# Designing a nanobody against NAD(P)H-hydrate dehydratase

The target is NAD(P)H-hydrate dehydratase from Actinomycetota.

Target sequence: MGMRTRLLAPIAPTSHKYLRGRVGIIAGSDKYPGAAVLCVGGARRGGAGYIKFFDTYSFDSNLFSNTPSRATNLVLQRYPDVVALRKFSSTDCDAIVVGSGSPKIRSIPFAPFTVLDSSAMKRASKVSKNSIIIMTPHEGEARELGFDTSDREECARKMAQEFSAYVVLKGAKTIIAARSGLLHVDKNGSSDLSTAGTGDILAGLIGSMLASWQPDSDEQIIEVIAYAVKAHGLAGKLAATQGLPVVATDILDALPKIFLKN

Starting nanobody, numbered sequentially along the chain: EVQLQESGGGLVQAGGSLRLSCAASGRTSSIHRIGWFRQAPGKEREFVAEIKWSGTRTYYADSVKGRFTISRDNAKNTVYLQMNSLKPEDTAVYYCAAQVFFVWDFGYWGQGTQVTVSS

Modelled complex:
Amino acid sequence: MGMRTRLLAPIAPTSHKYLRGRVGIIAGSDKYPGAAVLCVGGARRGGAGYIKFFDTYSFDSNLFSNTPSRATNLVLQRYPDVVALRKFSSTDCDAIVVGSGSPKIRSIPFAPFTVLDSSAMKRASKVSKNSIIIMTPHEGEARELGFDTSDREECARKMAQEFSAYVVLKGAKTIIAARSGLLHVDKNGSSDLSTAGTGDILAGLIGSMLASWQPDSDEQIIEVIAYAVKAHGLAGKLAATQGLPVVATDILDALPKIFLKN
Amino acid sequence: EVQLQESGGGLVQAGGSLRLSCAASGRTSSIHRIGWFRQAPGKEREFVAEIKWSGTRTYYADSVKGRFTISRDNAKNTVYLQMNSLKPEDTAVYYCAAQVFFVWDFGYWGQGTQVTVSS
């Protein structure tokens, strides 16, 4: 019980660089470049020591440019310590996040974990069979994919079976389901988390934590995902105590405080 | 609450071998990694090797790579450090330590076992 509610502790001097994991981010577009910034921002809080941002022009069949995309420029302006790449010939990431704002993704490079958010969930068939898929729909997105959301637990289970994936059905109480039928309900969310961009942060956070902890079983994978969902929800609640409506960047600011309180 | 007990230390001649054991008890389901660390007199404690509790990945300090092997006996909740081609520079107190999930540091430590490598 208490182990599932623990938050990340500060890195001790004896920490080894294996704790830094490598997460790759494919998110944003010229139309929605902010999604990239928010997804990377979430990933920066999940413990991965190395964040690769992959320029979306590398995945859009209608674009060719030697110039970085608008999303790449905004990411580097906000987070200059992120490694920006125009293309990759092989994956050395422990997890990849394919976030919102990248609707034209034709292919997804291999990583042991692949997080699919927003329109990227339509590309599940492009993910290697050797990768573990995590899908992060909200109810509207689950309905667009053809699932009945009237029973949210059953919806999440059916999606997990259909896609052979872990499903994070977002809401005030987020449901996490594995294909095996194993299920976790997070009660730390609220309506304050329905603001645009909060899902992008969560997708990045989940990917980074999977890269950092590299779980090996259904139970451990759900524990890592649940930990990220809980931290995101607690960050939203902390942000709400400021007395103003919560916006996505408030979540980013609150996350370090949630981790320090543990 | 994880408890760790080292054993297998002793005196050995240079070029020889020793096998250290780290027996884990308590809430072992919470363990993510077990590491071996060492501390020579007058020096800071240093990382030697580590293994994921699942047994799937290992990591080694450059100074011991190729000579030391870390492994786990799944049935016994025990992690071993096989030390071959020992050098006088390997003389130290060896500690095993556990990292639990969602805590970045190694928060649980054994009492240590002395390894002395004579020339």

Every structure and outcome here comes from computational prediction, not from measurement.

## 1. Position 101

What happens when the binder's CDR3 takes the change Phe101 to His? Predicted affinity falls. Phenylalanine lies against target Trp213 and Gln220, and the smaller, more polar histidine may suit that surface less well, though this candidate cannot be placed reliably. The starting design remains the reference.

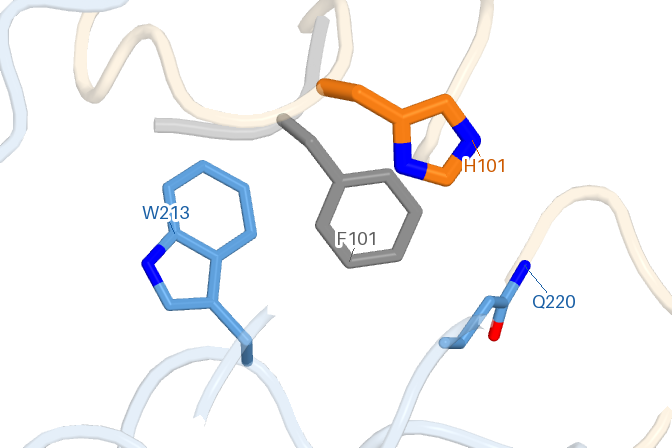
Phe101 to His near target Trp213 and Gln220, with the old side chain gray, the new one orange and target residues blue. Only one of the repeated predictions is pictured each time, with dashes for its possible hydrogen bonds; the text goes by what most predictions agree on, which may be fewer bonds.

## 2. Positions 102, 103 and 105

How does CDR3 respond to Phe102 to Trp, Val103 to Gly and Asp105 to Lys? The predicted effect is negative. In the reference, Phe102 meets target Trp213, Glu223, Val224 and Tyr227, Val103 grazes the surface, and Asp105 touches target Ala12. The new pose is uncertain, and no single change can be blamed.

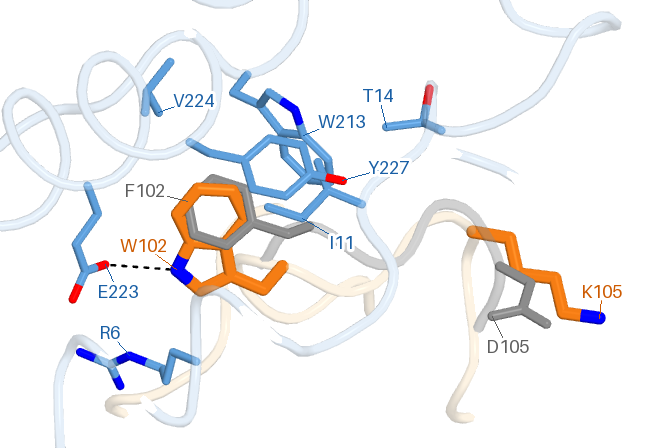
Phe102 to Trp and Asp105 to Lys, with target Ile11, Thr14, Trp213 and Tyr227.

## 3. Position 106

What about Phe106 to Thr, further along CDR3? This is predicted to weaken binding. Phenylalanine rests against target Tyr18, a contact that short, polar threonine probably cannot match, although the model offers no dependable pose.

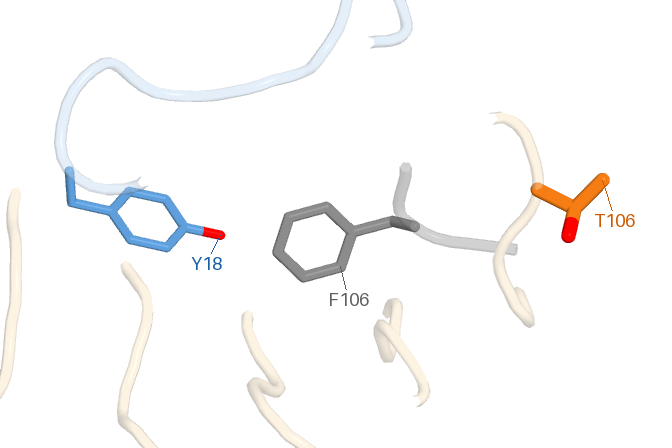
Phe106 to Thr beside target Tyr18, with the candidate laid onto the reference pose.

## 4. Position 102

What does Phe102 to Leu do in CDR3? Predicted affinity rises sharply, and this becomes the reference. Leucine keeps target Trp213 and Glu223 but gives up Val224 and Tyr227. The binder shifts: its Arg33 hydrogen-bonds to the backbone of target Ser212, and its Glu50 forms a salt bridge with target Arg20. A smaller hydrophobic side chain may let the whole nanobody settle better.

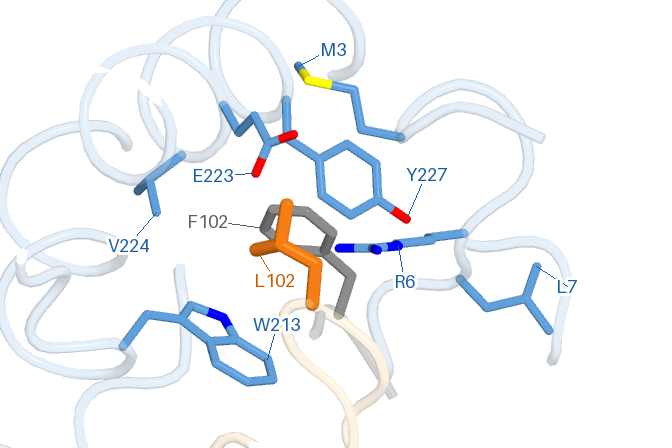
Phe102 to Leu among target Trp213, Glu223, Val224 and Tyr227.

## 5. Position 101

How does Phe101 to Asp fare? The candidate is far less likely to bind, by the model. The binder's ring now spans target Trp213, Pro215, Gln220, Glu223 and Val224. No trustworthy pose emerges, but aspartate would plausibly lose that coverage and bring negative charge near target Glu223.

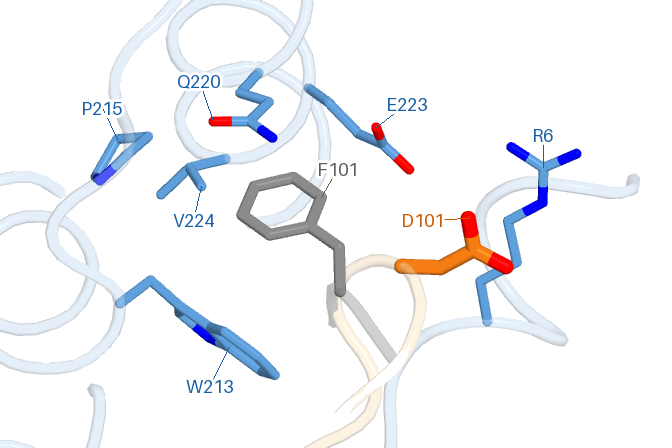
Phe101 to Asp near target Trp213, Pro215, Gln220, Glu223 and Val224.

## 6. Positions 33 and 105

What follows from Arg33 to Phe in CDR1 with Asp105 to Ala in CDR3? The pair is predicted to strengthen binding and is carried forward. Position 33 trades its hydrogen bond to target Ser212 for contact with target Arg20, which may prefer a ring to another positive charge. Position 105 loses only a glancing touch. As the pose moves, binder Phe47 and Glu50 reach target Tyr18, and binder Tyr59 hydrogen-bonds to target Asp94. Neither change can take sole credit.

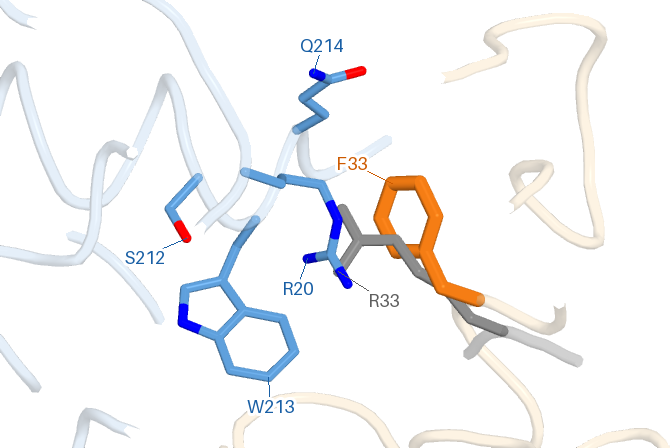
Arg33 to Phe near target Arg20, Ser212, Trp213 and Gln214.

## 7. Position 52

What comes of Lys52 to Trp in CDR2? Predicted affinity drops steeply. Lysine hydrogen-bonds to the backbone of target Gln214 and pairs with target Asp216, whereas tryptophan merely leans on Gln214. The pose shifts, and binder Ser54 also loses its bond to Asp216. This loop seems to favor a slender hydrogen-bond donor.

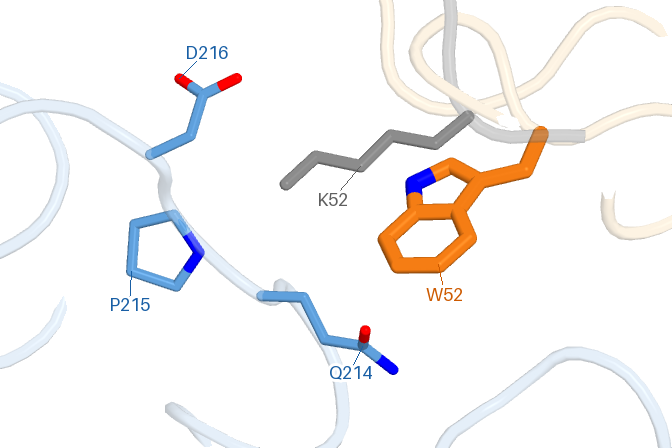
Lys52 to Trp beside target Gln214, Pro215 and Asp216.

## 8. Position 57

And Arg57 to Tyr, in the same binder loop? This is expected to be a much weaker binder. Arginine forms a salt bridge with target Asp94, while neutral tyrosine finds no lasting partner. The nanobody moves and loses packing against target Tyr18 and Arg20, suggesting that the charge pair helps position it.

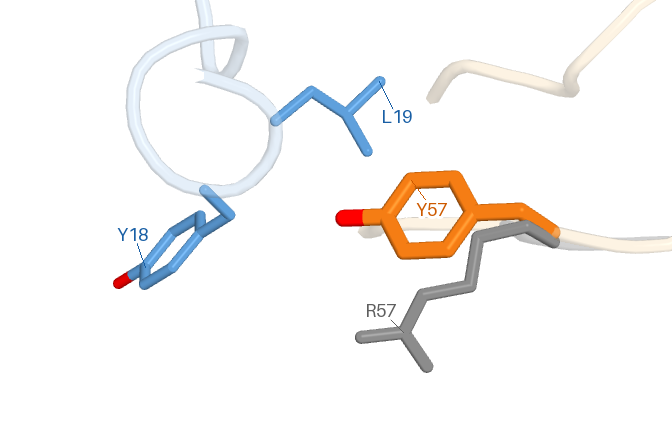
Arg57 to Tyr near target Tyr18 and Leu19, with the reference laid onto the new pose.

## 9. Position 32

What is the effect of His32 to Asn in CDR1? The predicted effect is positive, giving a new reference. Asparagine keeps the hydrogen bond to the backbone of target Trp213 but sheds histidine's packing there. Its smaller size may make room for CDR3, where Val103 gains a hydrogen bond to target Trp213 and Trp104 one to target Gly46. Binder Lys52 loses its salt bridge, so that pairing appears dispensable.

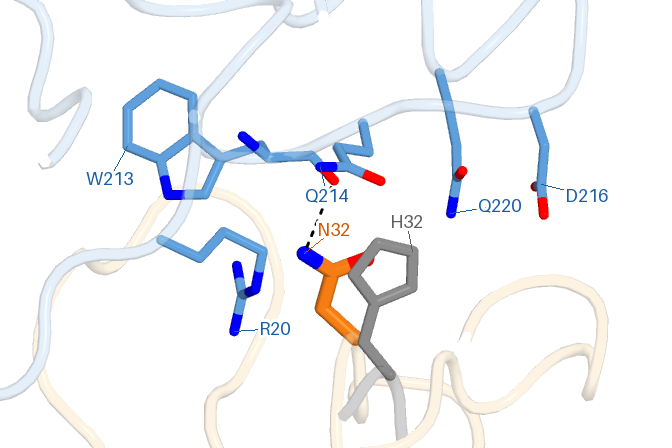
His32 to Asn near target Arg20, Trp213 and Gln214.

## 10. Positions 59 and 102

How do Tyr59 to Leu in CDR2 and Leu102 to Gln in CDR3 work together? They are predicted to weaken binding greatly. Position 59 gives up hydrogen bonds to target Asp94 and Gln214 and touches Leu19 and Arg20 instead. Gln102 bonds to target Glu223 but leaves Arg6 and Val224. The shifted binder also loses contacts with target Tyr18; either change could be responsible.

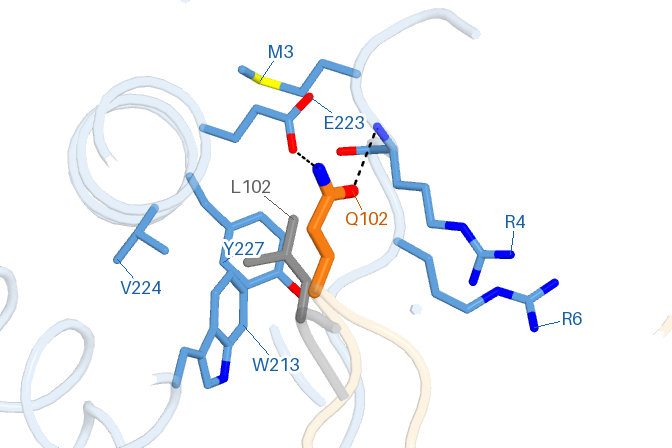
Leu102 to Gln near target Arg6, Trp213, Glu223 and Val224.

## 11. Positions 56 and 101

What if Thr56 to Asp in CDR2 accompanies Phe101 to Leu in CDR3? Predicted affinity falls a long way. Threonine only brushes target Asp216, and aspartate, possibly repelled, makes no stable contact. Leu101 covers much of the old patch but loses target Pro215 and a backbone bond to Arg6. The pose changes, pulling binder Phe37 and Phe47 off target Tyr18. The two effects cannot be separated.

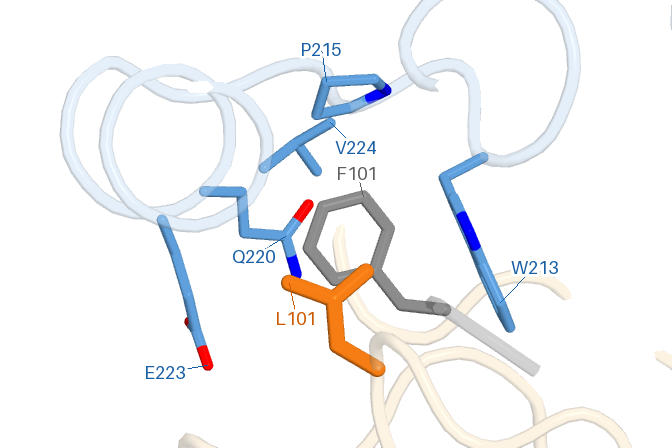
Phe101 to Leu against target Trp213, Gln220, Glu223 and Val224.

## 12. Positions 32, 59 and 102

Where do Asn32 to Thr, Tyr59 to Ala and Leu102 to Asn, one in each CDR, lead? The model makes binding far less likely. The original residues supply hydrogen bonds to target Trp213, Asp94 and Gln214, and hydrophobic contact with Trp213 and Val224. With the new pose unresolved, which loss matters is unknown.

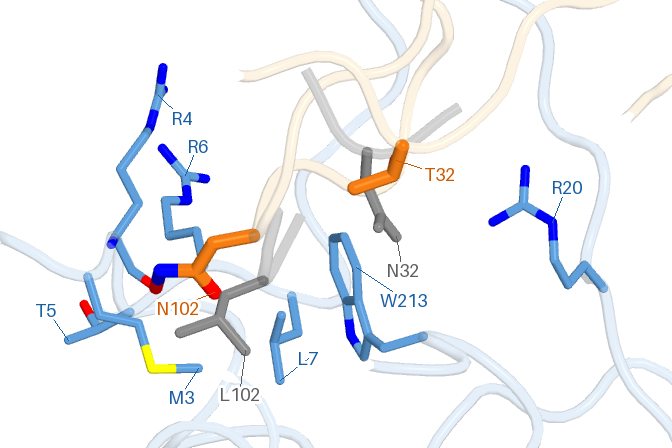
Leu102 to Asn and Asn32 to Thr near target Arg6, Arg20 and Trp213.

## 13. Positions 59, 105 and 107

What do Tyr59 to Phe in CDR2, and Ala105 to Gly and Gly107 to Asn in CDR3, bring? This is expected to be a stronger binder and becomes the reference. Phe59 loses the hydroxyl's hydrogen bonds but lies against target Arg20 and Gln214. Binder Lys52 gains a hydrogen bond to target Gln220, and binder Thr56 one to target Asp216. Positions 105 and 107 have no persistent target contact before or after, though they could influence loop shape, so the credit stays with the set.

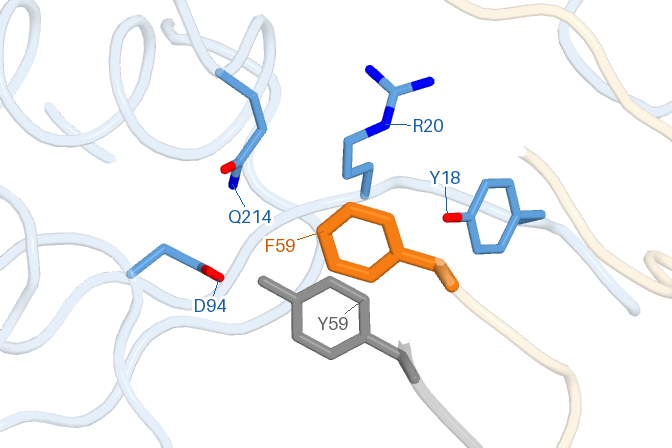
Tyr59 to Phe among target Tyr18, Arg20, Asp94 and Gln214.

## 14. Positions 33 and 103

What results from Phe33 to Tyr in CDR1 with Val103 to Leu in CDR3? The predicted effect is strongly negative. Tyr33 keeps target Arg20 but loses Gln214, and position 103 loses its backbone bond to target Trp213. The binder shifts, parting its Asn32 from target Trp213 and its framework from target Tyr18. Perhaps one or both sites have little spare room.

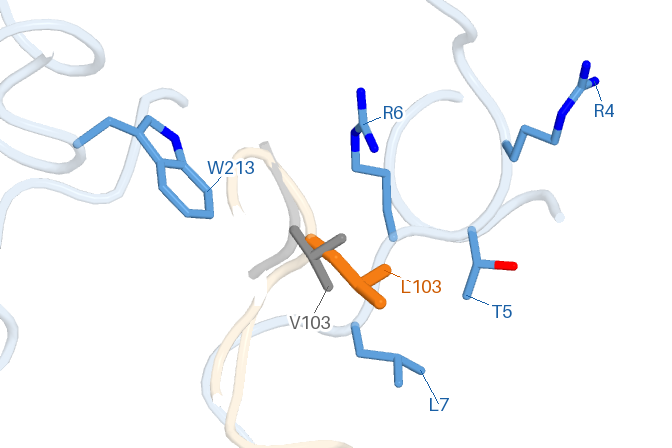
Val103 to Leu near target Arg6 and Trp213.

## 15. Position 52

How does CDR2 take Lys52 to Glu? Predicted affinity falls markedly. Lysine donates hydrogen bonds to target Gln214 and Gln220 and lies alongside Asp216. The candidate's placement is unreliable, but glutamate cannot donate those bonds and would probably repel the aspartate.

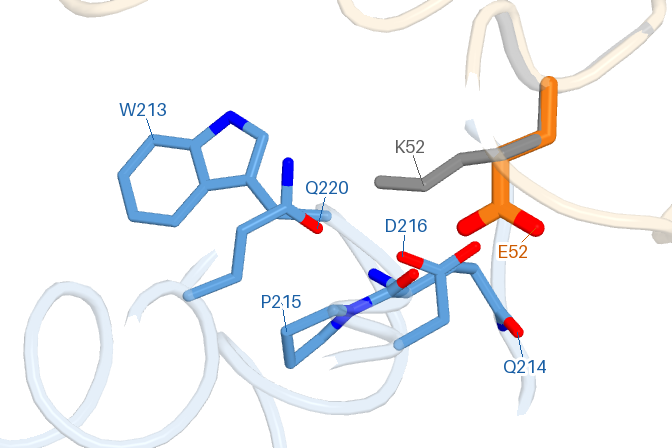
Lys52 to Glu near target Gln214, Asp216 and Gln220, with the candidate laid onto the reference pose.

## 16. Positions 33, 50 and 56

What about Phe33 to Trp in CDR1, with Glu50 to Thr and Thr56 to Gln in CDR2? Together they are predicted to weaken binding substantially. In a shifted pose, Trp33 leaves target Arg20 and Gln214 for Leu19. Thr50 loses glutamate's hydrogen bond to target Tyr18 and salt bridge with Arg20, and Gln56 loses the bond to target Asp216. Any of these losses could contribute.

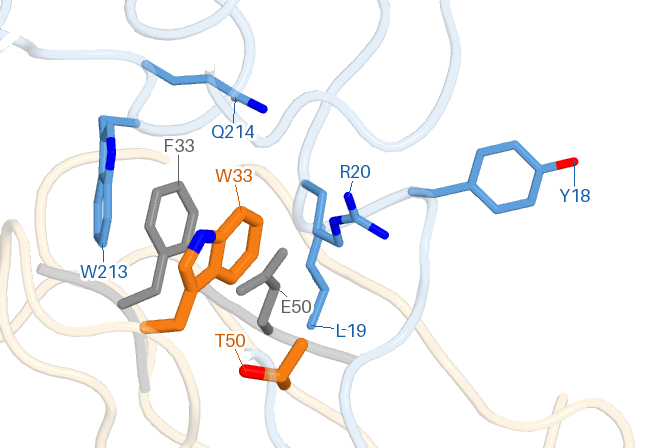
Phe33 to Trp and Glu50 to Thr near target Tyr18, Leu19, Arg20 and Gln214.

## What the predictions favor

Candidate 13 is the best overall, with a confidently modelled interface and far stronger predicted binding than the start. It carries His32 to Asn, Arg33 to Phe, Tyr59 to Phe, Phe102 to Leu, Asp105 to Gly and Gly107 to Asn.

Final sequence: EVQLQESGGGLVQAGGSLRLSCAASGRTSSINFIGWFRQAPGKEREFVAEIKWSGTRTFYADSVKGRFTISRDNAKNTVYLQMNSLKPEDTAVYYCAAQVFLVWGFNYWGQGTQVTVSS

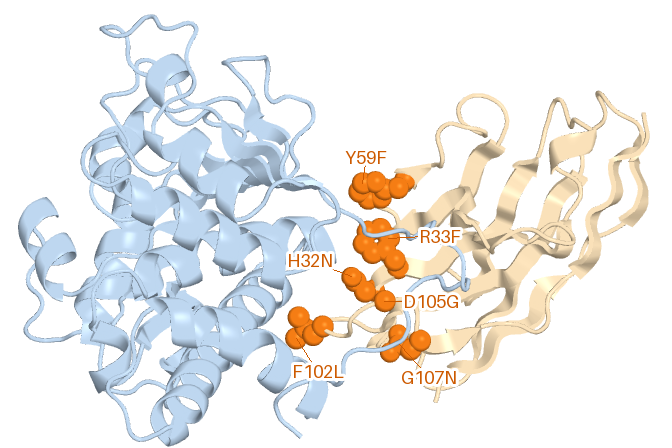
The final complex, with the target pale blue, the binder pale orange and side chains that differ from the start as orange spheres.

Around target Trp213 and Val224, the predictions favor a hydrophobic CDR3: Phe101, the compact Leu102, and Trp104, which also reaches target Gly46, Met209 and Phe259 but was never varied. Binder Asn32 and the backbone of Val103 add hydrogen bonds to target Trp213.

Target Tyr18 and Arg20 are matched by aromatic rings, with binder Phe37, Phe47 and Phe106 against the first and Phe33 and Phe59 against the second. Binder Glu50 engages both. Target Asp94, Gln214 and Asp216 call for donors in CDR2: Lys52, Ser54, Thr56 and Arg57.

The predictions argue against polar replacements at binder positions 101 and 106, bulk or negative charge at 52, and removing the positive charge at 57. More tentatively, since these were tested only in combination, they disfavor larger residues at 33 and 103, polar ones at 102, and giving up the ring at 59.